User: What surface does this minibinder cover on its target, a HEPN domain-containing protein from Rhodobacterales?

Target: MANEDKYSAVGLFNYAHSYAASAIELEGSSIDATHPDAVVYYLYFHAIELYLKSYLLAYGNTAEQLRQKYGHNVRKLANACAALGLTLEDGDVQVIDLMKETDNVISSRYLRTGHHTRLPFIAFQETCYRLHEQICTKAYEKVGGQRRPVLRISKKNTLIRPHADH

Starting binder: MSEDEKIDELIKSIVQIGFRNPKYSKEFLKEANEVADKLEEYAKELPNNQYIVKYVMYILKKFPEMKELYERLEKLLKELNA

A model of the two together, with the target as the first chain:
């Protein structure tokens, strides 16, 4: 009898890509919303969490182990991924640390003041890009014949060098 | 403009400066120093801005010519954590 896991490494990876791509697109849009940035940060937070979980699934963790050992603790997830060889630059560590701190602030009292500690969207986009590029190979290791998703960098927020094309 | 928006623009500016053509190294360093001055001003006014300073230091570390600025912000980080 097959033990059907609700999650697969490639399944979570594809969802992570969908959240990251949606965050990048929404960030670049001009929607008439009262708190558009909050939605974009939520999408990036979720994308990063799912990327990290997909990596752990690809290394043989089960969905139950992820739930019991890590839950939504992105720092624990990142540490476990790094122990398995995922490369996290210092900037990625800073994004992940801020995500954990922001969760505490949102759940407490700082949200209503309009003032909070955060990083610009480009920091989250770069971390998503680096996670995507590293995790894609591992998540798709046992999947044949499928086209792999590409995470495209935002045209508005890319680190465009003004003279790079000359 | 809110303090958060000012800080976001400042970080975006430093990141964009880091990818400009190094052909103009002296102007690049001048602009980076001016942005770092603003970062120091705003970071001291806002608690928990250590994440912003750390991220800027991460960007500066990619550019050897920015070592003095990196060390300047490293000192600021120690003051913020004191």
């Amino acid at each position: 009898m097959a033990n059907e896991d609700k999650y697969s490494a490639v399944g979570l990876f594809n969802y992570a890509h969908s959240y990251a791509a949606s965050a990048i697109e929404l960030e670049g849009s001009s929607i008439d919303a009262t708190h558009p940035d909050a939605v974009v940060y939520y999408l990036y937070f979720h994308a990063i969490e799912l990327y990290l979980k997909s990596y752990l699934l690809a290394y043989g963790n089960t969905a139950e182990q992820l739930r019991q050992k890590y839950g939504h603790n992105v720092r624990k997830l990142a540490n476990a991924c790094a122990a398995l060889g995922l490369t996290l630059e210092d900037g990625d560590v800073q994004v992940i640390d801020l995500m954990k701190e922001t969760d505490n602030v949102i759940s407490s009292r700082y949200l209503r003041t309009g003032h909070h500690t955060r990083l610009p969207f480009i920091a989250f986009q770069e971390t998503c890009y680096r996670l995507h590029e590293q995790i894609c190979t591992k998540a798709y290791e046992k999947v044949g014949g499928q086209r792999r998703p590409v995470l495209r960098i935002s045209k508005k927020n890319t680190l465009i060098r003004p003279h790079a094309d000359h | 403009m809110s303090e958060d928006e000012k800080i976001d623009e400042l970080i975006k500016s430093i990141v964009q400066i880091g990818f400009r053509n190094p052909k103009y190294s002296k102007e690049f360093l001048k602009e980076a120093n001016e942005v770092a001055d603003k970062l120091e001003e705003y970071a001291k006014e806002l608690p928990n801005n250590q994440y912003i300073v750390k991220y800027v230091m991460y960007i500066l570390k990619k550019f050897p010519e920015m070592k003095e600025l990196y060390e300047r912000l490293e000192k600021l980080l120690k003051e913020l954590n004191a």

Expert: The binder's first and third helices cover the target's stretch from His115 to Ala123 and a neighbouring patch from Glu89 to Glu101, also reaching Arg130 and Leu159. All structures here are modelled, and every verdict on binding is a prediction drawn from them, not a measurement.

User: Call the best design so far the template. What does mutating the binder with N48Q/I52Y do?

Expert: Predicted binding is essentially unchanged, so the template stays. In the third helix, Tyr52 lies along the target's Arg118 to Pro120 and hydrogen-bonds to the Arg118 backbone, where isoleucine only grazed the surface. Gln48 remains peripheral. The binder shifts and loses contacts with the target's His115 and Gln94, perhaps cancelling the gain.

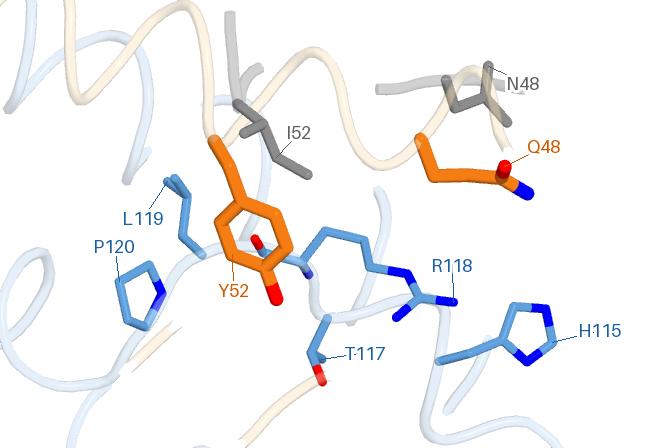
I52Y and N48Q near the target's His115 and Thr117 to Pro120, with old side chains gray, new ones orange and target residues blue. The close-ups each come from a single predicted structure, whose polar contacts are dashed; a bond that most other predictions lack is treated as absent in the text.

User: What about D8T/R20K/Y55F?

Expert: Computed binding goes down sharply, and no reliable placement emerges. The mutations remove Asp8's salt bridge to the target's Arg118 and the hydroxyl of Tyr55, which rests against the target's Gly91, Leu119 and Ala123. Binder Arg20 has no lasting contact to lose.

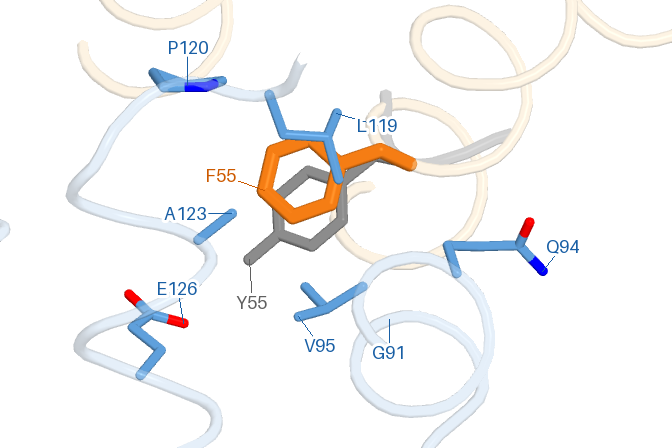
Y55F overlaid on the earlier pose, near the target's Gly91, Leu119 and Ala123.

User: And R20Q/Y51F/Y55F?

Expert: This variant underperforms badly in silico, again without a dependable pose. Binder Tyr51, which lies against the target's Asp97, Leu98 and Glu101, also loses its hydroxyl. Y55F recurs, making it a suspect, though it is never tested alone.

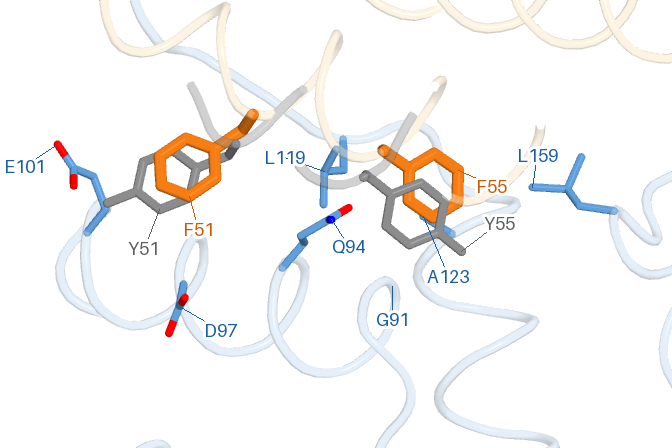
Y55F and Y51F near the target's Gly91, Asp97, Glu101 and Leu119.

User: How does K12T/F19K/K26P fare?

Expert: Predicted binding is much stronger, and this becomes the template. In the first helix, Phe19 simply leaned on the target's Leu159, whereas Lys19 hydrogen-bonds to the backbone of Leu159 and Arg161 and meets His163. Lysine's amine suits exposed carbonyls. Thr12 settles against the target's Lys156, while Pro26 stays off the interface. The binder repositions, with Asp4 now pairing with the target's Arg118, so credit cannot go to one mutation.

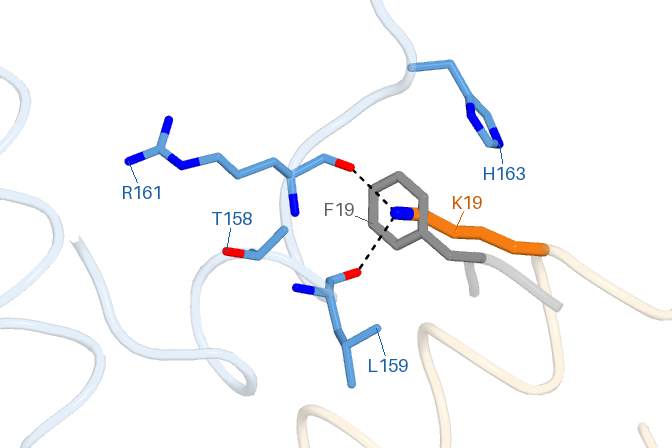
F19K, with the old binder overlaid on the new pose, near the target's Leu159, Arg161 and His163.

User: What happens with E3D/Y58A/K62L?

Expert: Computed binding drops steeply, with no convincing complex. Binder Tyr58 covers the target's Glu89 to Gly91 and hydrogen-bonds to Glu89 and Arg130, while Lys62 forms a salt bridge with that glutamate. Alanine and leucine can supply none of these polar bonds, which probably matters more than shortening the marginal Glu3.

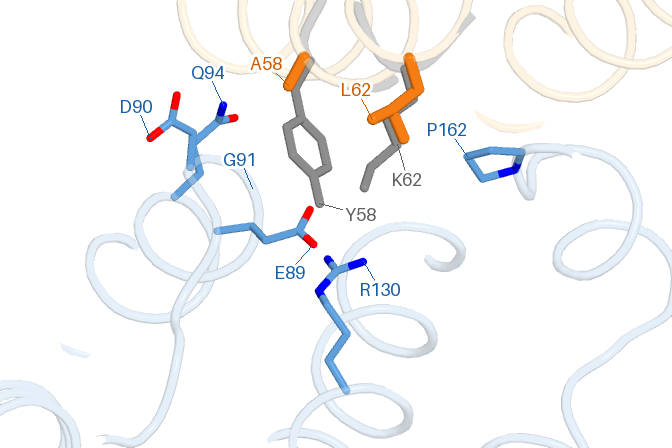
Y58A and K62L overlaid on the earlier pose, near the target's Glu89, Gly91 and Arg130.

User: What about D8V/P26K/N48P?

Expert: It underperforms by a wide margin in silico. In this template, binder Asp8 pairs with the target's Lys156 and bonds to the Ile122 backbone; nonpolar Val8 merely brushes Pro120. Pro48 gives up asparagine's hydrogen bond to the target's His116 backbone. Position 26 remains out of contact.

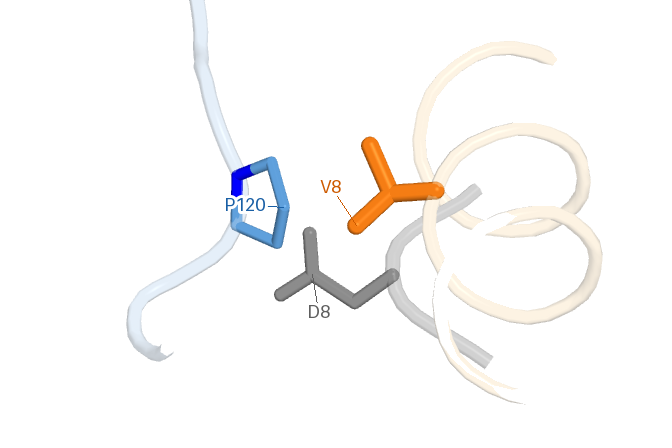
D8V, with the old binder overlaid on the new pose, beside the target's Pro120.

User: And N48H/Y58I/F63N?

Expert: Predicted binding is far weaker, and the binder finds no trustworthy position. Isoleucine cannot reproduce Tyr58's hydrogen bonds. The variant also replaces Asn48 and the loop residue Phe63, whose ring rests on the target's Ile160 to Pro162, so several losses may contribute.

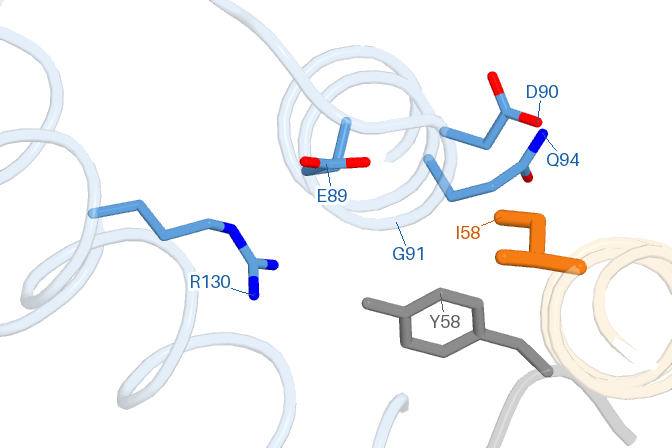
Y58I near the target's Glu89, Asp90, Gly91 and Arg130.

User: What does I11T/Y51F do?

Expert: Computed binding goes down a long way. Phe51 still touches the target's Glu101 but lacks tyrosine's hydrogen bond to it. In the first helix, the smaller, more polar Thr11 keeps the target's Pro120 but loses Ile122. The binder shifts, and its Asp8 separates from the target's Lys156.

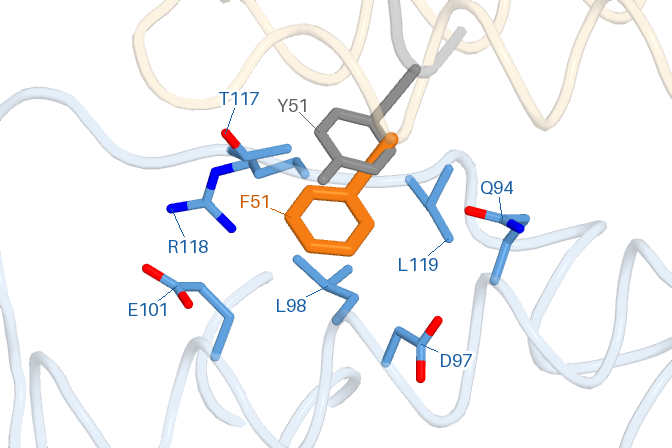
Y51F near the target's Asp97, Leu98, Glu101 and Thr117.

User: How about E5G/Q16E/K62G?

Expert: The variant strongly underperforms in silico. Gly62 cannot maintain lysine's salt bridge to the target's Glu89, while positions 5 and 16 lose only faint contacts. Glycines may also loosen the helices, and the binder's salt bridges to the target's Arg118 and Lys156 disappear.

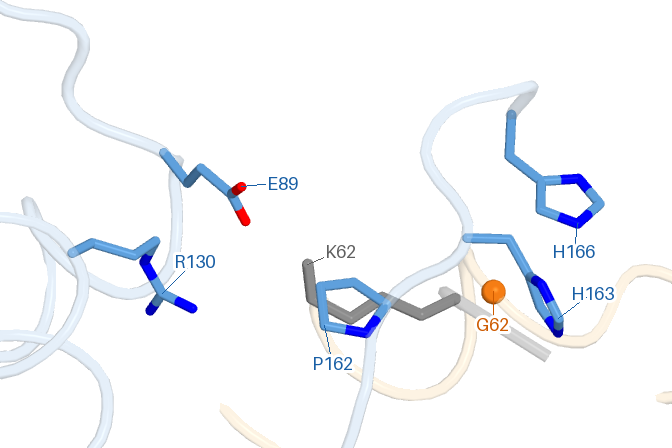
K62G near the target's Glu89, Arg130, Pro162 and His163.

User: And S2A/E3D/E5N?

Expert: Predicted binding is much weaker. These residues at the binder's start only skim the target's Asp37, Arg118 and Glu27, and their replacements make no lasting contact. Binder Asp8 and Phe63 lose some packing, but the contacts do not readily explain so large a drop.

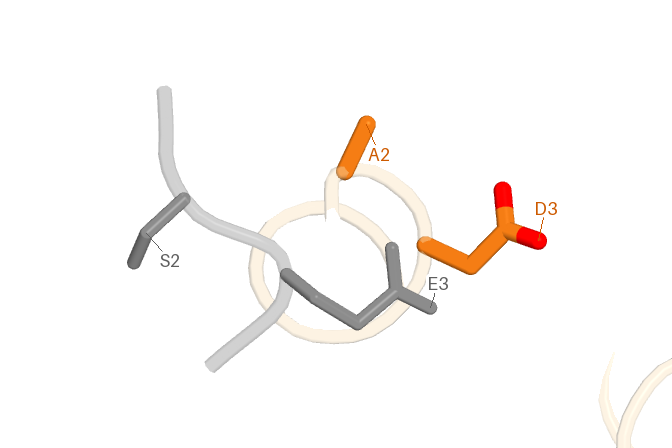
E3D and S2A, with the old binder overlaid on the new pose and no target residue near enough to draw.

User: What comes of D4E/T12K/I59V?

Expert: Computed binding falls heavily. The longer Glu4 keeps the salt bridge to the target's Arg118 but loses Tyr41 and Phe121. Lys12 loses threonine's contact with the target's Lys156, possibly through charge repulsion, and Val59 touches the target's Leu159 instead of Ile160. The shifted binder also loses Asp8's salt bridge.

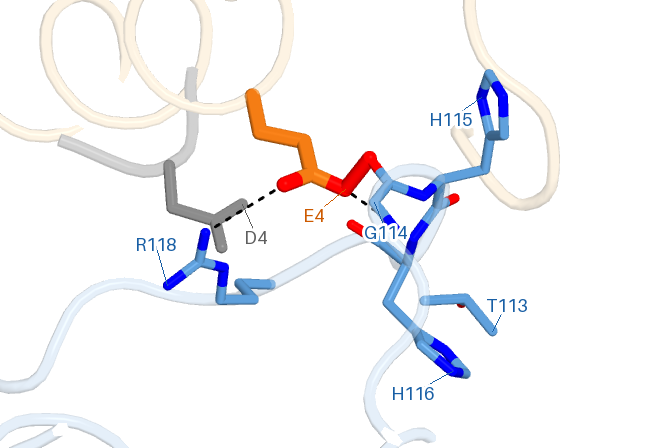
D4E, with the old binder overlaid on the new pose, near the target's Thr113 to His116 and Arg118.

User: What about D4A/G18P?

Expert: It outperforms the template in silico and replaces it. Ala4 keeps contact with the target's Phe121 while surrendering aspartate's bonds to Tyr41 and Arg118. It also removes a negative charge beside the target's Asp37, which may repay those losses. Binder Lys19 loses its backbone bonds. Pro18 makes no lasting contact but could act through the helix's shape.

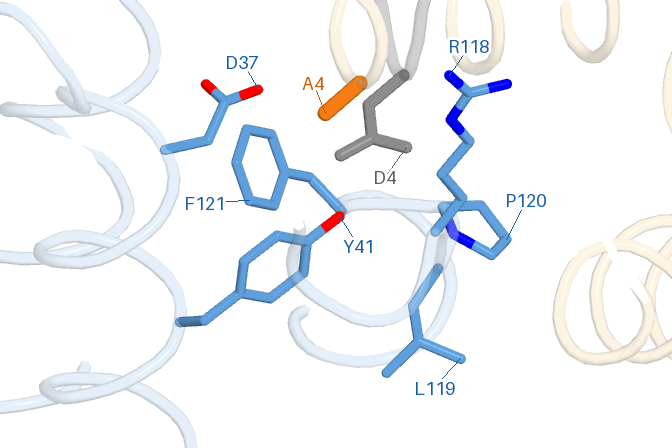
D4A near the target's Asp37, Tyr41, Arg118 and Phe121.

User: How does F28L/I52Y/M66L do?

Expert: Predicted binding is considerably weaker. Tyr52 again spreads over the target's Arg118 to Pro120 and gains a backbone hydrogen bond, but binder Asp8 loses the target's Lys156. Positions 28 and 66 are outside the interface, so any harm from them is presumably indirect, perhaps through the binder's fold.

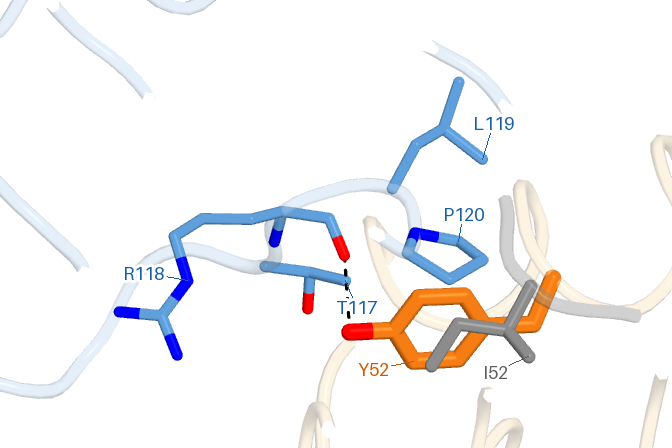
I52Y beside the target's Thr117 to Pro120.

User: And E3D/D8I/E45S?

Expert: Computed binding goes down markedly. Ile8 touches the target's Pro120 and Ile122, but cannot replace aspartate's bonds to the Phe121 and Ile122 backbone or its pairing with Lys156. Hydrophobic contact seems a poor substitute here. Binder Asp3 and Ser45 make no persistent contacts.

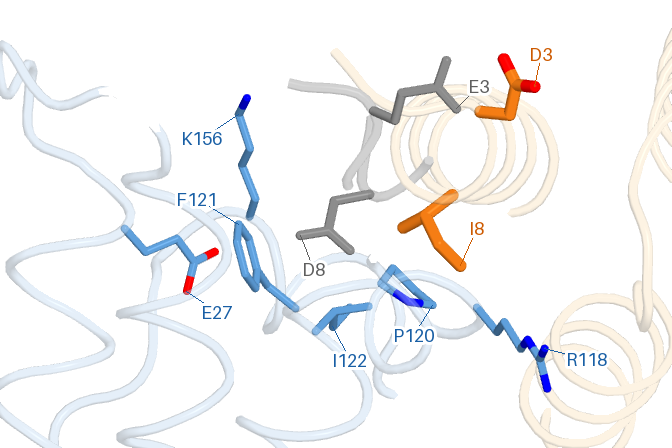
D8I and E3D near the target's Arg118, Pro120, Ile122 and Lys156.

User: What does E5R/N48Q/I52Y give?

Expert: Predicted binding is stronger, making this the template. Glu5 only grazed the target's Glu27, whereas Arg5 bonds to its backbone, lies against Phe121 and forms a salt bridge with Asp37, complementing this acidic corner. Gln48 moves from the target's Thr117 to Arg118, and Tyr52 bonds to the Thr117 backbone while covering Arg118 to Pro120. That pair was neutral earlier, which points toward Arg5, although the template was different then.

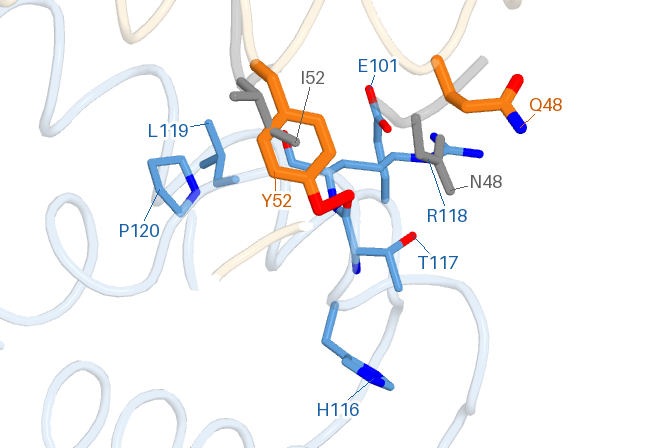
I52Y and N48Q near the target's Thr117 to Pro120.

User: How about D8Q/Y52A/K62E?

Expert: This variant underperforms severely in silico. Gln8 keeps the backbone bonds and adds hydrogen bonds to the target's Glu27 and Asn157, but lacks the charge to pair with Lys156. Ala52 gives up the ring's broad contact. Glu62 reverses the charge that paired with the target's Glu89, and a new salt bridge from binder Lys61 to the target's Asp90 apparently cannot compensate.

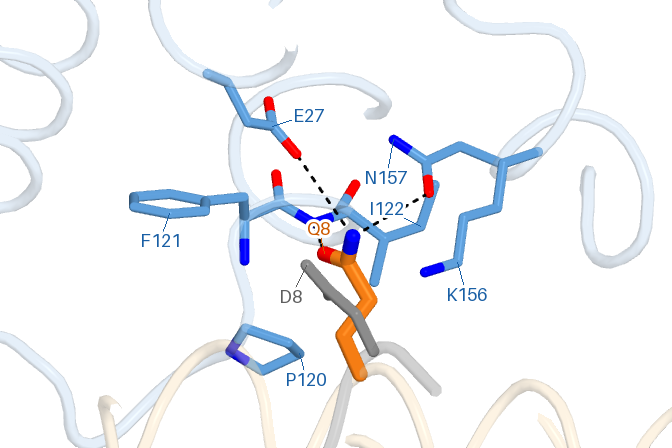
D8Q near the target's Glu27, Phe121, Ile122, Lys156 and Asn157.

User: And R5E/Y51E/K54F?

Expert: Computed binding plunges, leaving no credible pose. The variant puts acids where binder Arg5 meets the target's Asp37 and Tyr51 meets the target's Glu101, so repulsion is a plausible cause. Binder Lys54 has only a slight contact with the target's Gln94 to lose.

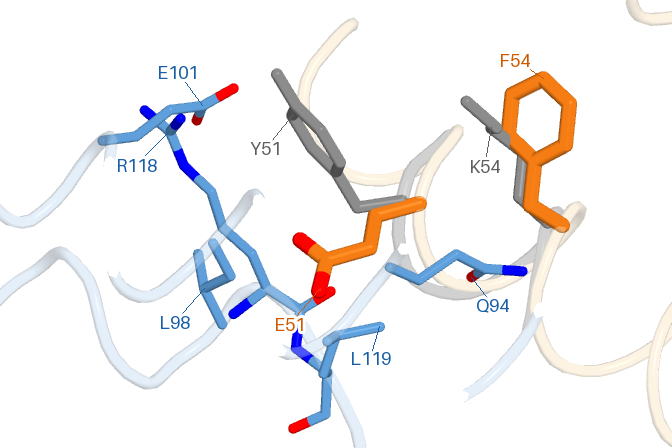
Y51E and K54F overlaid on the earlier pose, near the target's Gln94, Glu101 and Arg118.

User: What about R5K/Y58H/F63I?

Expert: Predicted binding is far weaker. Lys5 keeps the charge but hardly reaches the target's Asp37. The shorter His58 bonds to the target's Gly91 backbone instead of Glu89 and Arg130, and Ile63 loses the target's Pro162. Similar chemistry seems insufficient without the original reach and shape.

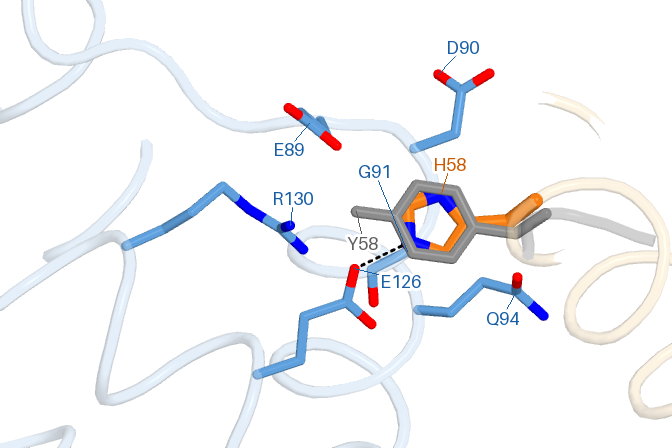
Y58H near the target's Glu89, Gly91 and Arg130.

User: Which design comes out best overall?

Expert: The template carrying D4A/E5R/K12T/G18P/F19K/K26P/N48Q/I52Y, whose predicted binding is much stronger than the starting binder's and whose interface is confidently modelled.

Its sequence: MSEARKIDELITSIVQIPKRNPKYSPEFLKEANEVADKLEEYAKELPQNQYYVKYVMYILKKFPEMKELYERLEKLLKELNA

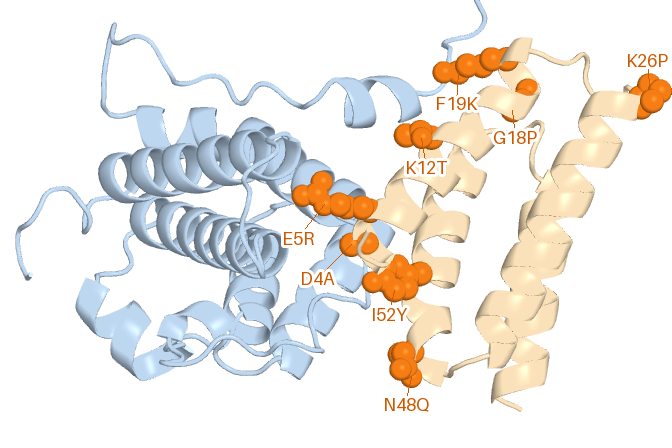
The final complex, with the target pale blue, the binder pale orange and side chains that differ from the start shown as orange spheres.

User: What does this target want from a binder?

Expert: The predictions favor two helices gripping the target's Arg118 to Ala123, with polar anchors around them, though mutations always come in groups, so individual roles are inferred.

On the binder's first helix, they favor a small, uncharged residue at 4, arginine at 5 for the target's Asp37, and aspartate at 8 for the target's Lys156 and exposed backbone. Hydrophobic Ile11 covers the target's Pro120 and Ile122, while Thr12 and Lys19 engage the target's Lys156 to His163 stretch.

On the third helix, they favor tyrosines: 51 for the target's Glu101, 52 and 55 around Leu119 and Pro120, and 58 for Glu89 and Arg130. Binder Lys62 supplies a positive charge for that glutamate, with aromatic Phe63 against the target's Pro162.

They disfavor uncharged replacements for Asp8, shrinking Tyr58, removing tyrosine hydroxyls at 51 or 55, and placing acids opposite the target's Asp37, Glu89 or Glu101.